# Fitting a minibinder to the helical surface of VapC

How does a small protein grip a surface where greasy and charged groups lie side by side? This site on the bacterial ribonuclease VapC mixes leucines and alanines with arginines, aspartates and exposed backbone. Covering a nonpolar group releases water favorably, while covering a polar one has a cost unless it gains a new partner.

The target sequence is: MIVLDTSAVVALLRGEDDAPHMARAIADADGCILSAVSHLEAAMVLTGRSGAGAAEDLDALIERVGIEVVPFDRRQSELARDAFLRFGKGRHPAALNFGDCAAYALAAGRGLPLLFKGNDFSQSDIQAVLVPDS

Our starting binder, 94 residues long, is: SEERKIAKKVISAAKELIERVPYAKNLGLMAIWLVWILKDLRKLNRKKSEEFLKEILDAWADYFSGKISDEEFREAIKKIAKAALKFVKEEYGQ

Folding the sequences together gives this model.
């Protein structure tokens, strides 16, 4: 079971360089969950970059992969606040933003590894999904 | 049996993918769909699933690097899906 960050979902659907690595991580996992905040962020990013219809591709991905979209609740909000205080933009080199803190909260709250692109979370204490050639 | 249920699921999904890929607007989505079919295939035969997964991931990397065109990638997805379908039908089907 793994948590998908917005950056992983965007990489898959836009066909970025590391899309094959993201696909391998998803294939190896027992299941995938996605914060409702990350779902909205991904829809906004994809619509802005790829135009109308991109959000439909995101929904198709969720359906085909069986990604569980997890509601953002008060406990996650408290965990995300704590993540911001510890690793937030303007406070720490990890520089987690609003969306990062939401993904962090889901992963940390469930004790699950996070799949993300590049070094977005590498200076935080989150457990990362291992991607051999990253 | 559980094995038979999984085989039926893989066969059905592979047939649907093969029918849709010629008309798909998003080839990355079709490739992800194939990867998910192969995830179910792994439950039946890990070695064969890994072989097909390597094929699609290699084709996907070639596509993004520009070595193959949209049409060549579309044909690769279709070809691999057909091979997986044939394998499962022969080994676990009728």
């Amino acid at each position: 079971m793994i948590v998908l960050d917005t950056s992983a979902v965007v990489a898959l659907l836009r066909g970025e360089d590391d899309a094959p690595h993201m696909a391998r991580a998803i294939a190896d996992a027992d299941g995938c969950i996605l914060s409702a905040v990350s779902h909205l962020e991904a829809a906004m990013v994809l619509t802005g970059r790829s135009g109308a219809g991109a959000a439909e591709d995101l929904d198709a991905l969720i359906e085909r992969v069986g990604i569980e979209v997890v509601p953002f609740d008060r406990r996650q909000s408290e965990l995300a606040r704590d993540a911001f205080l510890r690793f937030g933009k303007g406070r720490h080199p990890a520089a987690l933003n609003f969306g990062d803190c939401a993904a962090y909260a889901l992963a940390a709250g469930r004790g699950l590894p996070l799949l993300f692109k590049g070094n977005d979370f590498s200076q935080s204490d989150i457990q990362a999904v291992l991607v051999p050639d990253s | 049996s559980e094995e038979r249920k999984i085989a039926k699921k893989v066969i059905s999904a592979a047939k649907e993918l093969i029918e849709r890929v010629p008309y798909a607007k998003n080839l990355g989505l079709m490739a992800i769909w194939l990867v998910w079919i192969l995830k179910d295939l792994r439950k039946l035969n890990r070695k064969k699933s890994e072989e097909f997964l390597k094929e699609i991931l290699d084709a996907w990397a070639d596509y993004f690097s520009g070595k193959i065109s949209d049409e060549e990638f579309r044909e690769a997805i279709k070809k691999i899906a057909k091979a997986a379908l044939k394998f499962v039908k022969e080994e676990y089907g009728q």

Every structure and every effect on binding described here comes from computation, and none is measured. Each round makes a replacement in the best design so far, which we call the reference.

## The binder's second and third helices

How does L57R, in the binder's third helix, compare with the starting design? It is predicted to bind worse. Neither version settles into a reliable position on the target, so the contacts cannot tell us why.

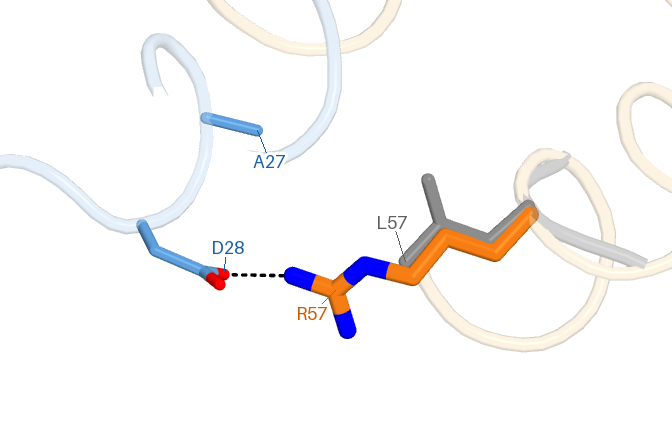
L57R near target Ala27 and Asp28, with the old binder laid onto the new pose, the old side chain gray, the new one orange and target residues blue. Each close-up shows one of several predicted models, with close polar atoms joined by dashes; the text counts only contacts that most of the models share.

Suppose someone claims that R42K, in the second helix, improves binding. Do you agree? The prediction disagrees: it is about equal. Binder Lys42 forms a salt bridge with target Asp28, but the start offers no dependable pose for comparison, and it remains the reference.

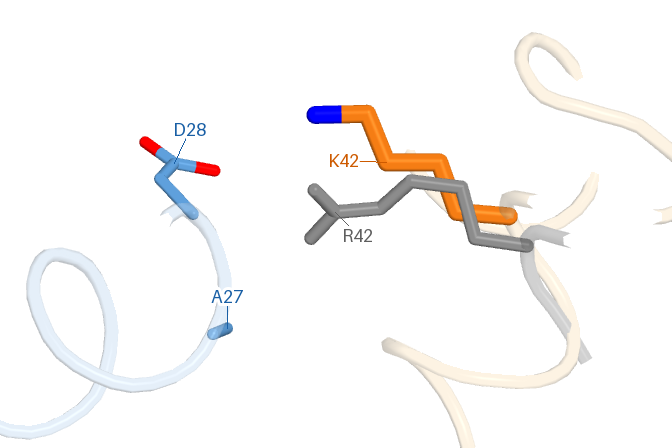
R42K beside target Ala27 and Asp28.

Is W33S, also in the second helix, better, worse or the same? The same, as modelled. The small serine rests against target Arg64, but shedding the large ring here brings no clear advantage, so binder Trp33 stays.

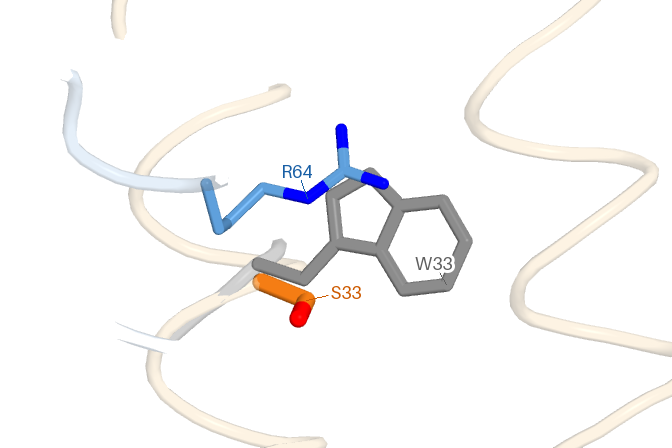
W33S beside target Arg64.

How does W36A, a turn further along, affect binding? It is predicted to outperform the reference by a wide margin. The binder now has a well-defined pose, with its Ala36 against target Val65. Plausibly, tryptophan is too bulky to let the helices approach, whereas a methyl group fits. W36A is carried forward in the new reference.

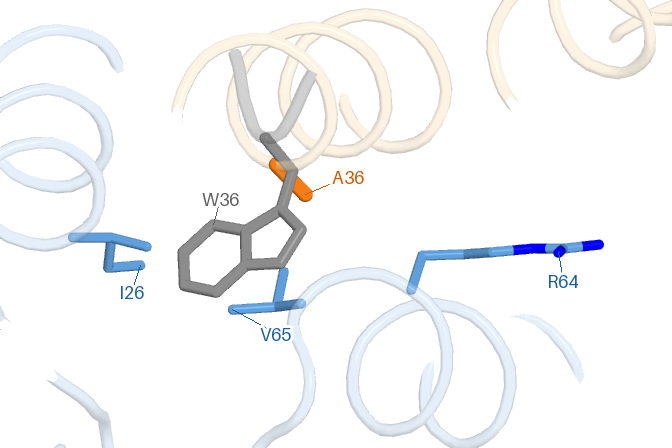
W36A with target Ile26, Arg64 and Val65.

## Along the second helix

Would you agree that L29F makes a better binder? The prediction says no, it binds far worse. Binder Leu29 nestles among target Leu13, Asp57, Ala60 and Leu61. Phenylalanine keeps the last two but trades the others for target Arg64. Elsewhere, binder Ile32 loses target Ile26, binder Trp60 loses target Leu12, and binder Glu50 nears the like charge of target Asp28. Although binder Phe64 picks up target Gly15, the new ring seems to push the interface out of register.

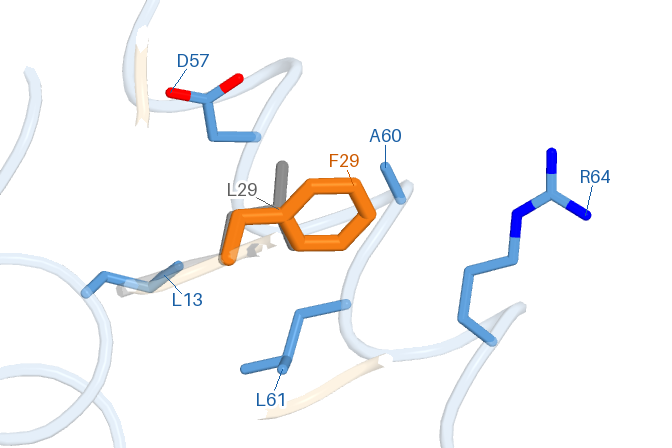
L29F among target Leu13, Asp57, Ala60, Leu61 and Arg64.

Does K39F leave binding better, worse or unchanged? Far worse, by prediction. Binder Lys39 lies against target Ala27 and donates hydrogen bonds to the backbone of target Ile26 and Ala29. Phenylalanine's ring cannot make those bonds, which may be why the variant has no reliable pose.

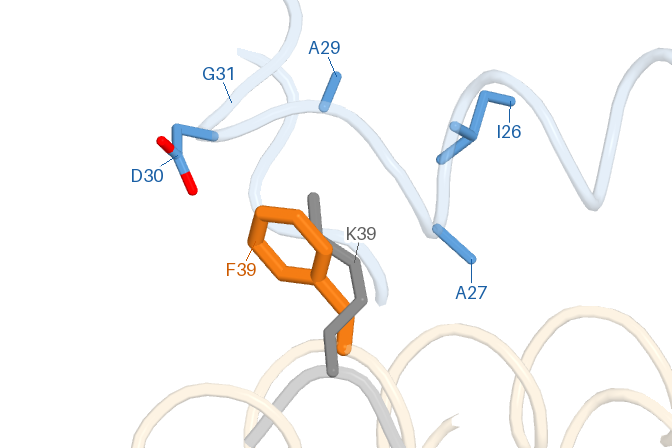
K39F near target Ile26, Ala27, Ala29, Asp30 and Gly31.

How does R42Y fare against the reference? It is expected to fall far short. Binder Arg42 forms a salt bridge with target Asp28, while tyrosine finds no lasting contact. Losing a positive charge beside an acidic residue is the likely cost.

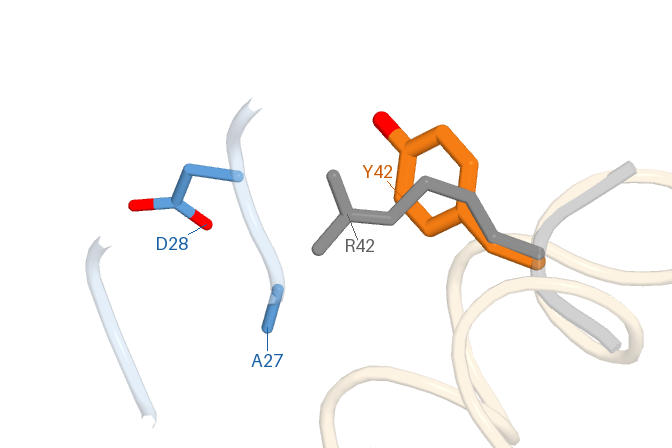
R42Y beside target Ala27 and Asp28.

Is it fair to claim that G28N binds better? No, it is computed to be about equal. Binder Gly28 only grazes target Leu12, whereas asparagine reaches target Leu13 and Gly15. Meanwhile binder Ile32 loses target Ile26 and binder Trp60 loses target Leu12, so gains and losses may cancel. Glycine stays.

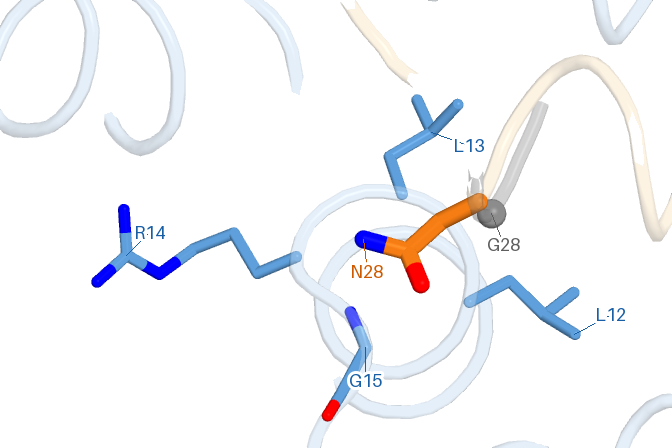
G28N with target Leu12, Leu13, Arg14 and Gly15.

Where would you place R42I: better, worse or the same? Much worse, in the prediction. Isoleucine just brushes target Ala27, the salt bridge to target Asp28 disappears, and binder Glu50 comes close to that same aspartate. An attraction appears to have given way to a repulsion.

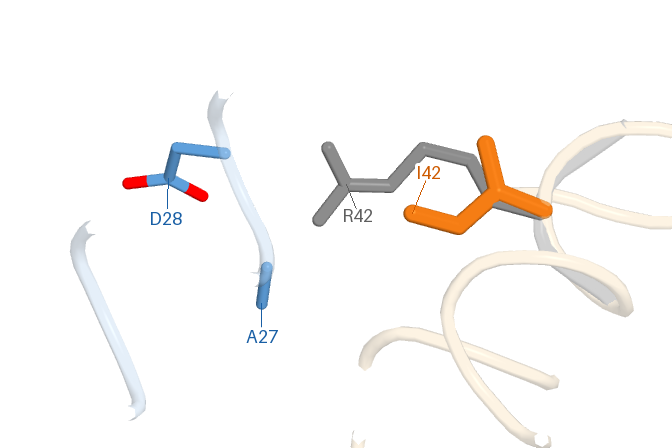
R42I beside target Ala27 and Asp28.

What does R42K do now that the binder carries Ala36? Its predicted binding matches the reference. Lysine exchanges the salt bridge with target Asp28 for a hydrogen bond to the backbone of target Ala27. Set beside tyrosine and isoleucine, this suggests that a long, positive side chain matters more than one particular pairing. Binder Arg42 stays.

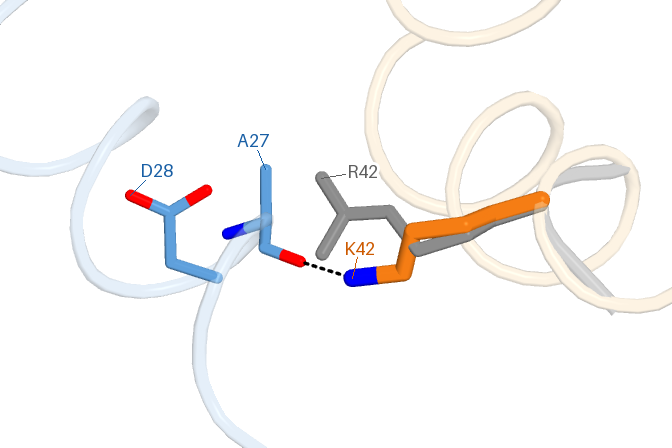
R42K with target Ala27 and Asp28.

## Where the binder's helices meet the target's

Would you accept that L57Q, in the third helix, improves binding? The prediction disagrees strongly: it binds far worse. Binder Leu57 lies against target Pro20 and Arg24, and with glutamine no dependable pose remains. Proline's ring and arginine's stem both offer hydrocarbon, which probably suits leucine better than a polar amide.

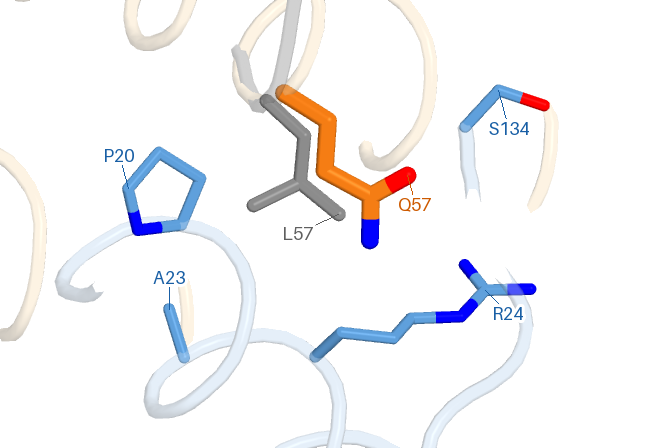
L57Q laid onto the earlier design's pose, near target Pro20, Ala23 and Arg24.

Is L29N better than the reference, worse or level? Worse, as computed. Asparagine hydrogen-bonds to target Asp57 but gives up leucine's packing. Binder Asn26 loses its hydrogen bonds to target Leu13 and Asp57, and binder Glu16 loses its salt bridge to target Arg64. New contacts from binder Ala36 and Arg42 apparently do not compensate. Together with L29F, this points to a position that needs both nonpolar character and a suitable shape.

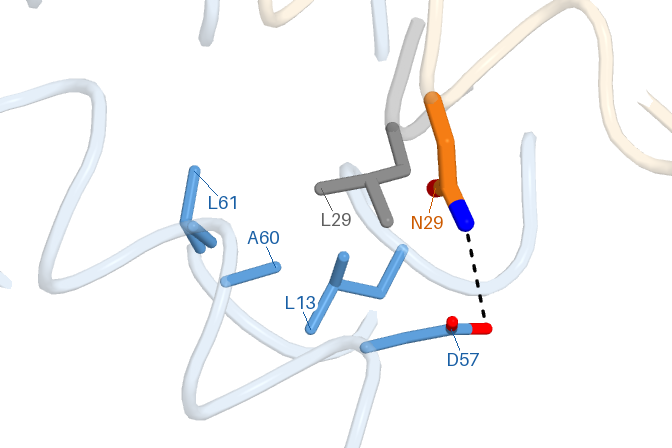
L29N among target Leu13, Asp57, Ala60 and Leu61.

How does K39R measure up? It probably matches the reference in modelled binding. Arginine rests on target Ile26 and Ala27 and bonds to the backbone of target Val65, in place of lysine's bonds to target Ile26 and Ala29. Either flexible, positive donor seems able to find a backbone oxygen here. Binder Lys39 is kept.

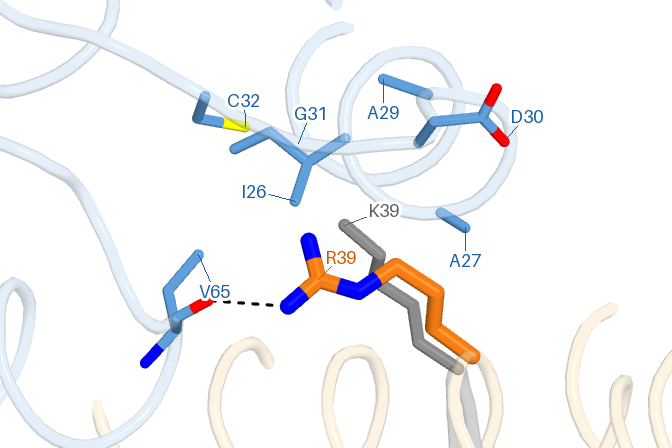
K39R near target Ile26, Ala27, Ala29 and Val65.

If someone calls A36V the better binder, do you agree? On the prediction you should not, since it binds worse. Valine keeps alanine's contact with target Val65 and adds target Arg64, yet binder Ile32 and Trp60 both lose target Leu12. As with tryptophan, extra bulk here probably holds the surfaces apart.

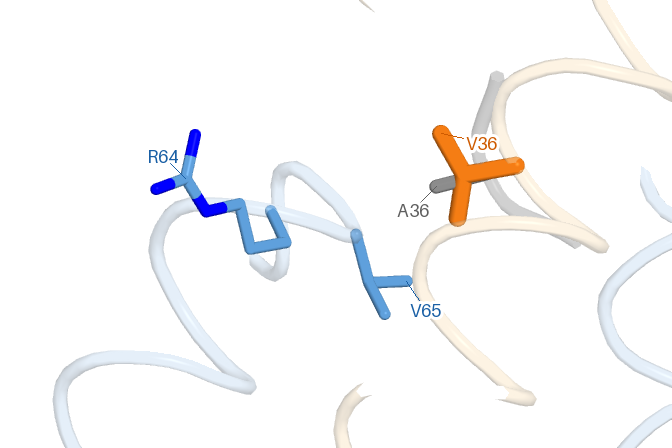
A36V against target Arg64 and Val65.

## Around target Ala23 and the neighboring loop

Does L57F come out better, worse or the same? Worse, in predicted binding. Leucine touches target Pro20 and Arg24, while phenylalanine shifts to target Ala23, Arg24 and Ala27. Binder Phe64 gains target Gly15, but target Arg24 loses both its salt bridge with binder Glu50 and its packing with binder Leu53. The ring seems to disturb its neighbors, so being nonpolar is not enough.

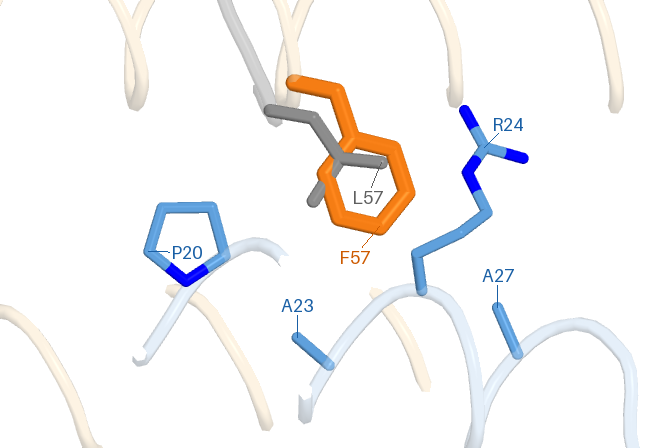
L57F with target Pro20, Ala23, Arg24 and Ala27.

What effect does L53R, a turn earlier in the third helix, have? It is predicted to underperform the reference badly. Binder Leu53 covers target Arg24 and Ala27, and the variant cannot be placed with confidence. A likely reason is that it removes nonpolar packing while setting one positive charge beside another.

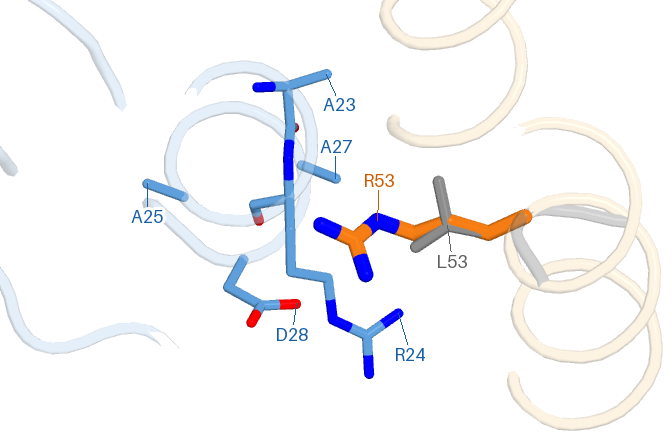
L53R laid onto the earlier design's pose, near target Ala23, Arg24, Ala27 and Asp28.

Would you agree that F64V, late in the third helix, makes a better binder? Yes, it is predicted to bind better. Phenylalanine touches Glu16 and Asp17 in the target's loop, and valine keeps both while adding target Gly15 and Pro20. Binder Ile32 also gains target Val65, and binder Leu57 gains target Ala23. The smaller side chain may let both helices seat more closely. F64V joins the reference.

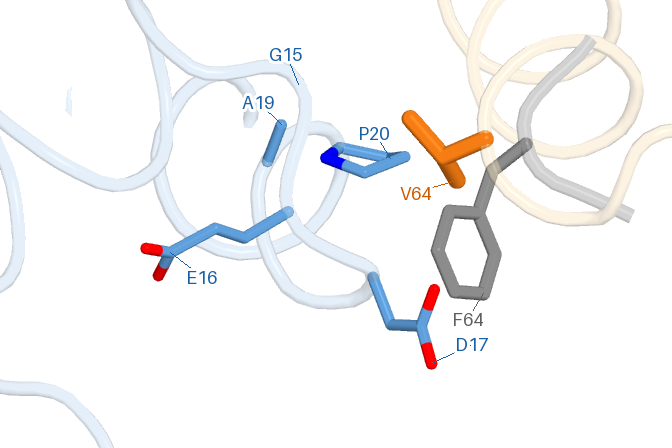
F64V with target Gly15, Glu16, Asp17, Ala19 and Pro20.

Is I32E, in the second helix, better, worse or the same? Worse, as modelled. Binder Ile32 spans target Leu12, Ala23, Ile26, Leu61 and Val65. Glutamate loses target Ile26 and Val65, and binder Leu29 slips off target Leu13. Burying a carboxylate among hydrocarbons probably adds to the cost, and isoleucine stays.

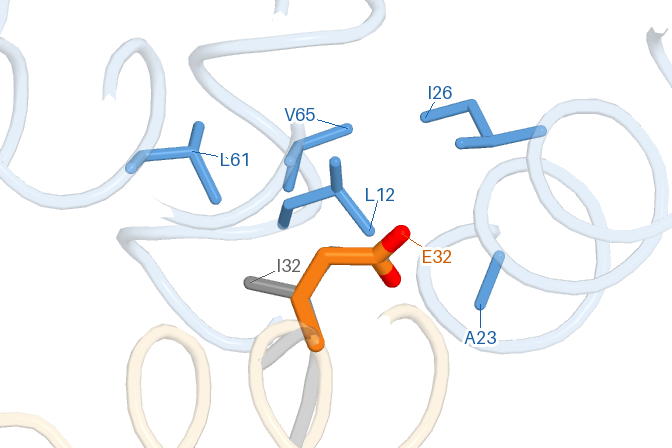
I32E among target Leu12, Ala23, Ile26, Leu61 and Val65.

## The whole interface

The best design carries W36A/F64V. It is predicted to bind far better than the start, with a confidently modelled interface.

Its sequence is: SEERKIAKKVISAAKELIERVPYAKNLGLMAIWLVAILKDLRKLNRKKSEEFLKEILDAWADYVSGKISDEEFREAIKKIAKAALKFVKEEYGQ

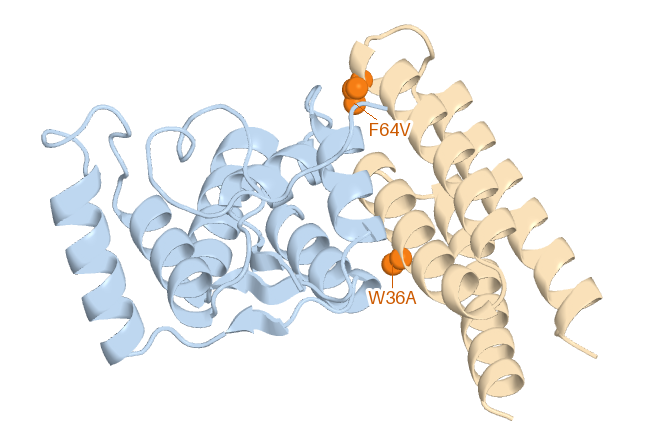
The final complex, with the target pale blue, the binder pale orange and the side chains changed by W36A/F64V as orange spheres.

So what does this target want from a binder? The predictions favor a core of medium-sized aliphatic side chains. Binder Leu29 and Ile32 cover the patch around target Leu12, Leu13 and Leu61, while binder Leu53 and Leu57 follow the target helix from Pro20 to Ala27. Binder Val35 and Trp60 add packing, though neither is varied here. Close fit appears to call for alanine at binder position 36 and for valine over phenylalanine at 64.

At the rim, the predictions favor lysine or arginine at binder positions 39 and 42, within reach of the target's backbone oxygens and Asp28. Binder Glu16 and Glu50 pair with target Arg64 and Arg24 respectively, and binder Asn26 bonds to target Leu13 and Asp57, although no round tests these directly.

The predictions disfavor polar or charged replacements in the core, aromatic rings at binder positions 29 and 57, added bulk at 36, and uncharged hydrophobic or aromatic side chains at 39 and 42.